# Mutating a minibinder against archaeal ribosomal protein L6

Our target was the archaeal 50S ribosomal protein L6.

Target sequence: MKIMEEIELPEGFEASFEDGILTVGDGNQELEKKMDNSLIEVEVKDNKVQFTPLRDKRDVKSIAGAYRGHTQNMIEGLQNEYVYEMKGVYAHFPMTVKKQGDEVHIENFMGEREPRRAQIMDGVDVQVNGEDLEISGPDKEKVSQTAARIEQICSKGNRDPRTFQDGVYITKKNGGGQ

Starting minibinder: SEELRERLRRLRAFLARLEKNLARLQSELAANAGDPSEAARLRRKIRRVRDMIARSIEKIRKVEAQM

Co-folded model of the target and the binder:
């Protein structure tokens, strides 16, 4: 029995698989994902992308399913950008959140003199309005990782949550297929 | 049929966007010719966009054959 994962490219989309990299594009921009597992055959054929596990094993079949899922995310993100909403929360030290170049800076976090800094992934946009942030882009993984970096730089140290609640937290995840 | 004409119109619009994107990438490559790392990255992007153009042209030809 042949178990093959596949996804149909909607109208206005095209794909290319070369050198172990799947590229999906809508004519204006492209997203890329490394899909070079030697036990998964990736093929762009007509209006479909096909992912064939070369072994009848659960873990290999799961990788093929993950590749299909990543491809779906790329299509959905190009159709409707992913937008993660975040909010700065503090008790006693009013923080200032700023975008500076390719970084998000969090100033006066817990009264610290040095700002905490998180790198923004390439192709991801950050909008700051007071204590609210929007992290957006067509690439779900990059939007998610940028938001996670911002959240993580405020969760340093061995601290009791009932004592230290300050941070910048993801409050909503929007876009793509919703 | 009218469905095929509408699909053909959309396919041609998509191809036009890809060709515009290719032109932009080629201009960007020319501007970055002195940076070998960036030039290599842009050449890979250009190759992939050209592959998409070829597939789009093939789709257009298939629709035209049905008319």
């Amino acid at each position: 029995m042949k178990i093959m994962e596949e996804i149909e490219l909607p109208e206005g989309f095209e794909a290319s698989f070369e050198d172990g990299i799947l590229t999906v594009g809508d004519g204006n921009q492209e997203l890329e994902k490394k899909m070079d597992n030697s036990l998964i055959e990736v093929e762009v054929k007509d209006n479909k992308v096909q992912f064939t596990p070369l072994r009848d094993k659960r873990d290999v079949k799961s990788i093929a399913g993950a590749y299909r899922g990543h491809t779906q995310n790329m299509i959905e993100g190009l159709q409707n950008e992913y937008v993660y909403e975040m909010k700065g929360v503090y008790a006693h030290f009013p923080m200032t959140v700023k975008k500076q170049g390719d970084e998000v800076h969090i100033e006066n976090f817990m009264g610290e003199r040095e700002p905490r800094r998180a790198q923004i992934m390439d192709g991801v946009d950050v909008q700051v309005n007071g204590e609210d942030l929007e992290i957006s882009g067509p690439d779900k993984e990059k939007v998610s990782q940028t938001a996670a970096r911002i959240e993580q730089i405020c969760s340093k140290g061995n601290r009791d949550p009932r004592t230290f609640q300050d941070g910048v937290y993801i409050t909503k995840k929007n876009g793509g297929g919703q | 049929s009218e469905e095929l004409r509408e699909r053909l119109r959309r396919l041609r619009a998509f191809l036009a966007r890809l060709e515009k994107n290719l032109a932009r990438l080629q201009s960007e490559l020319a501007a970055n010719a002195g940076d070998p790392s960036e030039a290599a990255r842009l050449r890979r992007k250009i190759r992939r966009v050209r592959d998409m153009i070829a597939r789009s042209i093939e789709k257009i030809r298939k629709v035209e054959a049905q008319m």

All structures and outcomes here were computed rather than measured, with each mutation judged by comparing predicted interfaces.

## The helix surfaces

We began with Arg55Ala, which underperformed the starting design in silico. It removed a long, positive side chain from the binder's second helix. Neither version docked convincingly, so we had no contacts to explain the loss.

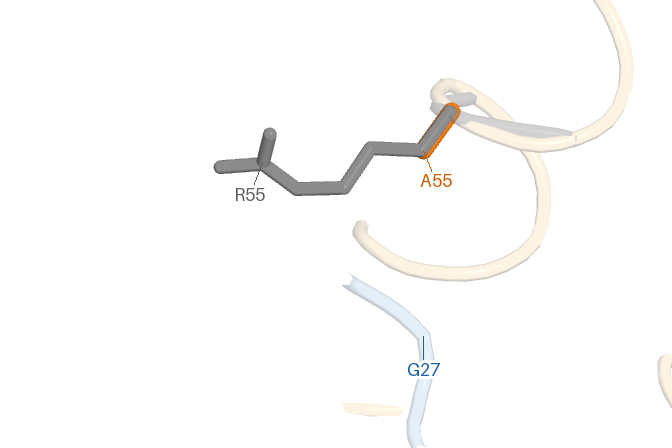
Arg55Ala near target Gly27, with the old binder laid onto the new pose, the old side chain gray, the new orange and the target blue. Here and below, any dashes link polar atoms that lie close in one sampled model; a bond that most other predictions lack is treated as absent in the text.

Lys62Tyr also underperformed in silico. An aromatic ring replaced a charge further along that helix, again without a reliable placement to interpret. The starting design remained the parent.

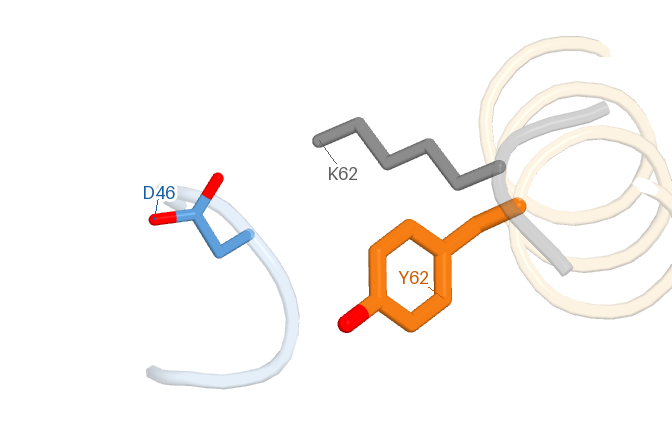
Lys62Tyr with target Asp46.

Next came Arg10Gln/Leu18Ala/Asp51Lys, which far outperformed the parent in silico and took its place. Now we had a credible complex. Binder Ala18 rested against target Gly27, binder Lys51 grazed target Glu30, and binder Gln10 made no lasting contact. Perhaps alanine let the helix approach the target loop, or lysine suited the acidic surface better than aspartate. Since the mutations arrived together, none could be credited alone.

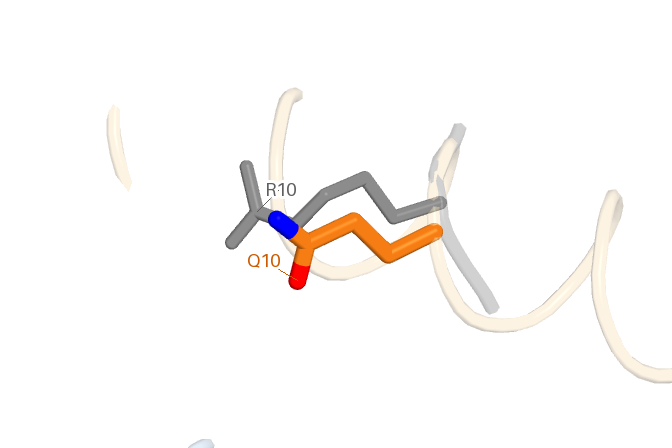
Arg10Gln, with the old binder laid onto the new pose and no target residue close enough to draw.

## Around the target's Gly27 loop and Glu14

With Met52Leu, the design underperformed its new parent by a wide margin in silico. Binder Met52 had lain across target Gly25, Gly27, Asn28, Gln29 and Glu30; with leucine, the docking became uncertain. Both residues are hydrophobic, so the likely issue was shape, with a flexible, unbranched chain following this surface better.

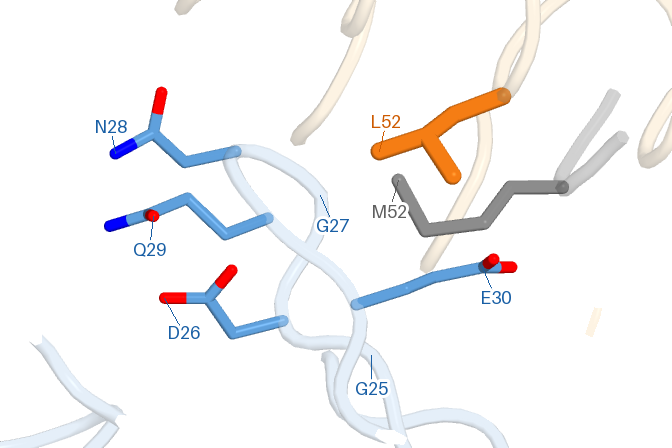
Met52Leu against target Gly25 through Glu30.

Arg7His/Arg44Lys/Lys51His heavily underperformed in silico as well. In the parent, binder Arg7 formed a salt bridge with target Glu14 and touched target Asp46, binder Arg44 paired with target Asp122, and binder Lys51 brushed target Glu30. The variant had no dependable placement. Histidine is shorter than arginine and mostly neutral, so weaker charge pairing was plausible, though we could not separate the three effects.

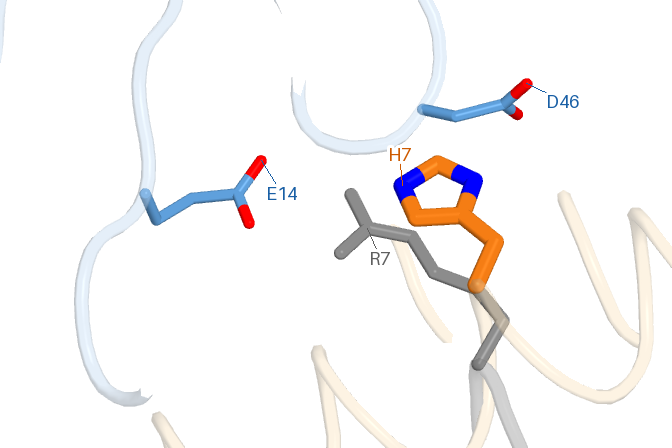
Arg7His with target Glu14 and Asp46.

The next trial, Arg17Ser/Ala18Gln/Lys59Tyr, underperformed sharply in silico and left the complex unresolved. Consider what it replaced. Binder Arg17 had hydrogen-bonded to the backbone of target Gly12, and binder Ala18 had sat on target Gly27. Binder Lys59 had held three target residues: Glu14 by a salt bridge, and Ser16 and the Ala15 backbone by hydrogen bonds. Lost polar contacts or crowding at the loop could have been responsible.

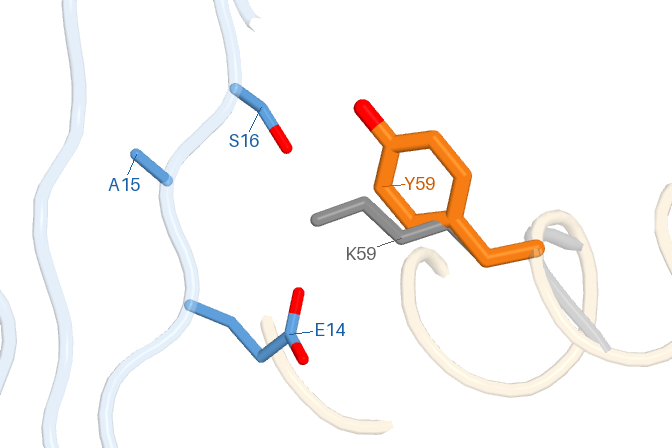
Lys59Tyr laid onto the parent's pose, with target Glu14, Ala15 and Ser16.

Ala18Ser/Ala30Arg/Ser37Gly roughly matched the parent in silico and was not kept. Binder Ser18 retained a light touch on target Gly27, while binder position 30 made no persistent contact either way. Glycine at binder position 37 gave up only a faint contact with target Gly101 and Asp102. Another small residue thus seemed tolerable at 18.

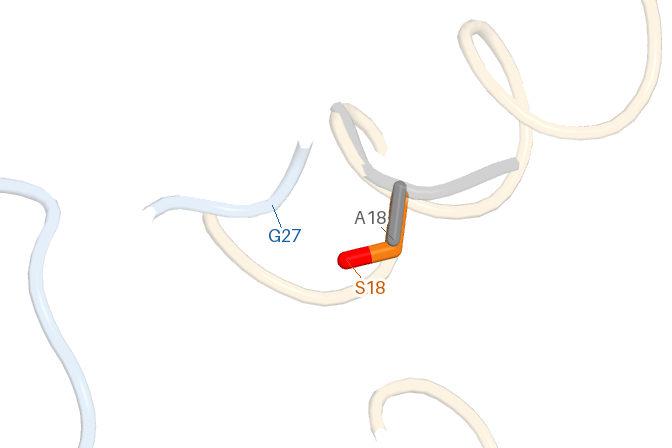
Ala18Ser beside target Gly27.

What about Met52Tyr? It underperformed in silico. The tyrosine covered the same target residues as methionine and added hydrogen bonds to target Glu14 and the Gly27 backbone. But the binder moved, gaining contacts with target Asn28 and Gln29 while its Arg7 lost target Glu14 and Asp46 and its Phe14 left target Gly25. Accommodating the ring apparently cost more than the new bonds returned.

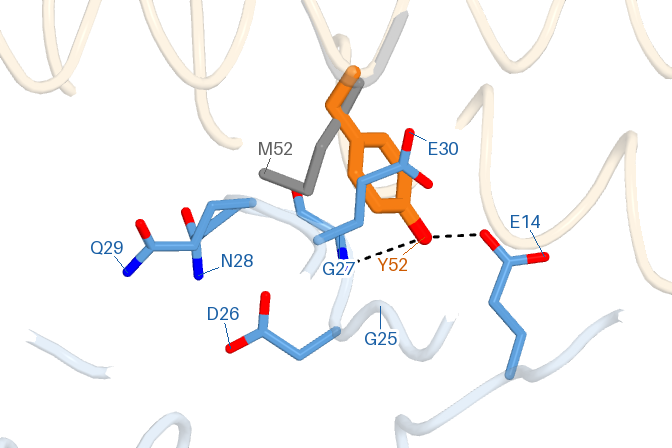
Met52Tyr with target Glu14 and Gly25 through Glu30, the old binder laid onto the new pose.

Phe14His/Ala18Lys/Val49His greatly underperformed in silico, with no trustworthy docking. Binder Phe14 had spanned two target stretches, Gly12 to Glu14 and Gly25 to Gly27, beside binder Ala18, whereas binder Val49 only skimmed target Asn28. A more polar ring and a long lysine may have disrupted that close fit, but the trial isolated neither.

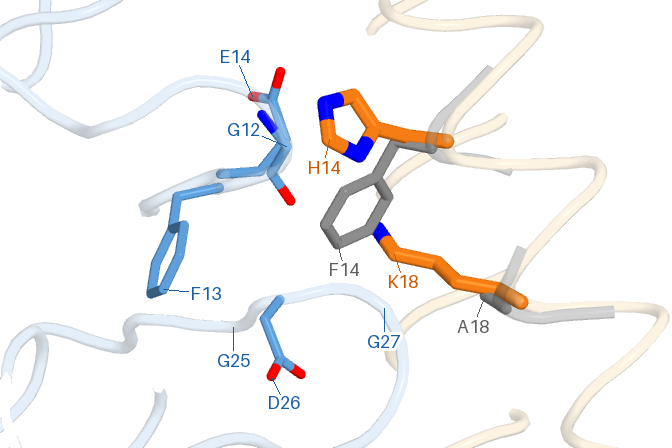
Phe14His/Ala18Lys laid onto the parent's pose, with target Gly12 through Glu14 and Gly25 through Gly27.

On its own, Arg7Ile underperformed in silico. Isoleucine kept neither the salt bridge to target Glu14 nor the contact with target Asp46, and the binder shifted, rearranging its hydrogen bonds around the Gly27 loop. This suggested that those acidic residues favored a long, positive partner.

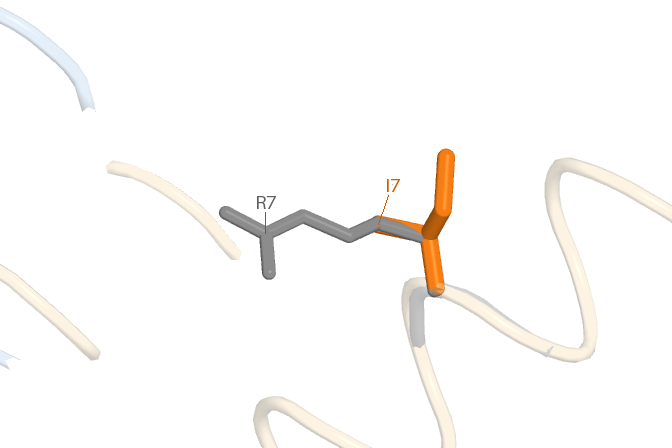
Arg7Ile, with the old binder laid onto the new pose and no target residue within drawing range.

Leu11Met underperformed severely in silico. Both side chains only just reached target Glu14, so the local contacts did not explain the drop. The losses lay elsewhere: binder Arg44 and Met52 stopped packing against target Asp122 and Gly25, respectively, and binder Arg55 lost its salt bridge to target Glu18.

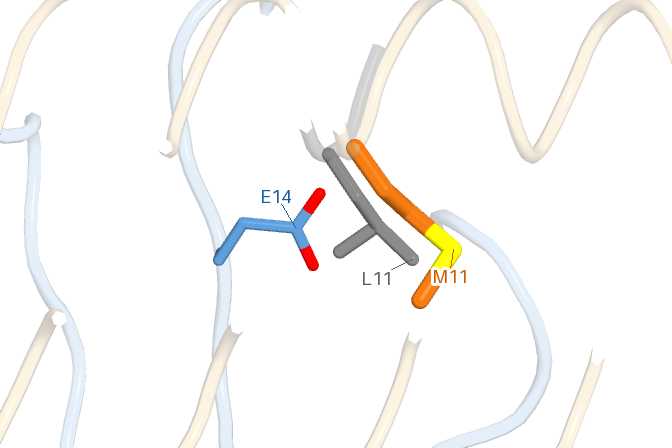
Leu11Met next to target Glu14.

Adding a hydroxyl through Phe14Tyr gave a design that underperformed in silico. The ring still met target Glu14, Gly25, Asp26 and Gly27, but no longer Gly12 or Phe13. Nearby hydrogen bonds were reshuffled, and binder Met52 came off target Gly25. The patch probably had little room for a polar tip.

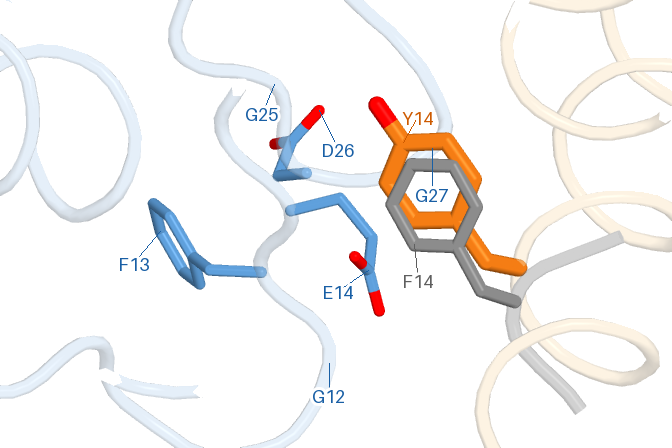
Phe14Tyr with target Gly12 through Glu14 and Gly25 through Gly27.

## The charged flanks

Turning to the second helix, we saw Arg55His underperform drastically in silico. Binder Arg55 had formed salt bridges with target Glu18 and Glu30 while leaning on target Thr23. Histidine instead touched target Ser16 and hydrogen-bonded to the Ala15 backbone, and the repositioned binder lost its Arg7 contacts too. Spanning both glutamates seemed to need arginine's reach and charge.

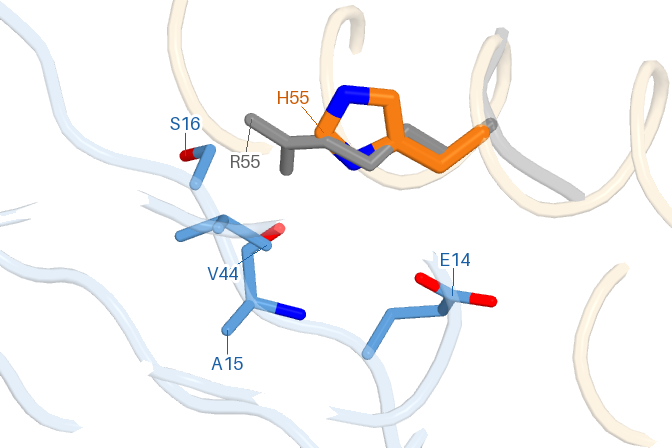
Arg55His with target Glu14, Ala15, Ser16 and Val44, the old binder laid onto the new pose.

Arg48Ala came out about level in silico, so the parent stayed. Binder Arg48 had paired with target Asp122 but also sat near the positive target Lys142; alanine simply nestled against target Glu30. Relieved repulsion and new packing may have offset the lost salt bridge.

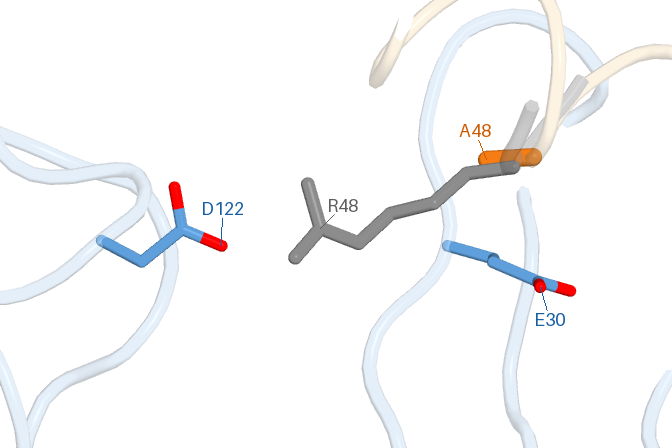
Arg48Ala with target Glu30 and Asp122.

Back on the first helix, Glu19Gln outperformed the parent in silico and was kept. Neither residue consistently touched the target, so direct contacts offered no explanation. Removing a negative charge may have eased longer-range repulsion from this acidic site.

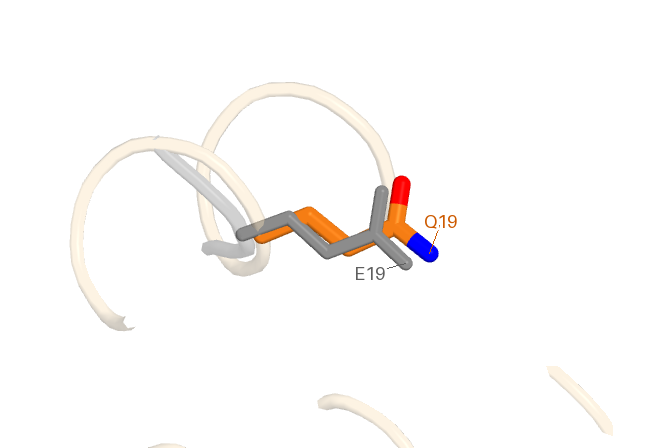
Glu19Gln, with no target residue near enough to show.

## The whole interface

The best design overall carried Arg10Gln/Leu18Ala/Glu19Gln/Asp51Lys. It far outperformed the start in silico, and its interface was predicted with confidence.

Final minibinder: SEELRERLRQLRAFLARAQKNLARLQSELAANAGDPSEAARLRRKIRRVRKMIARSIEKIRKVEAQM

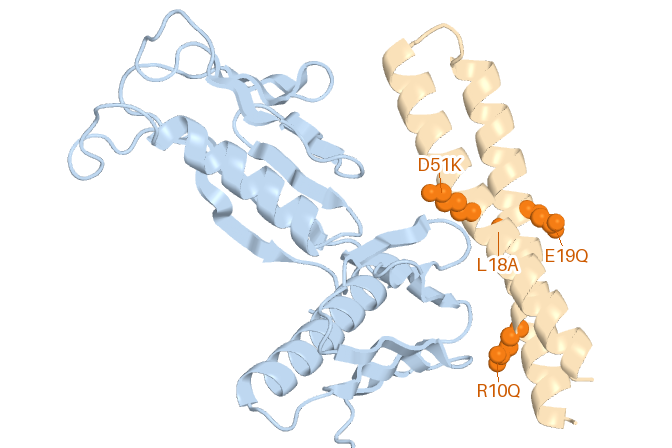
The final complex, with the target pale blue, the binder pale orange and the side chains of Arg10Gln/Leu18Ala/Glu19Gln/Asp51Lys as orange spheres.

So what did this target want? At the center, the predictions favored a close nonpolar fit against its Gly25 to Gly27 stretch: phenylalanine at binder position 14, flexible methionine at 52, and leucine nearby at 11. A small residue at 18 also looked preferable, although that position changed only in combinations.

Around this center, the predictions favored long, positive side chains. Binder Arg7 paired with target Glu14 and Asp46, and binder Arg55 with target Glu18 and Glu30. Binder Arg44 and Lys59, never tested alone, paired with target Asp122 and Glu14, respectively. Binder Arg17, Asn21 and Arg24 added hydrogen bonds to the target's loops.

The predictions argued against shortening and neutralizing the arginines at binder positions 7 and 55, placing tyrosine at 14 or 52, and treating leucine and methionine as interchangeable at 11 or 52.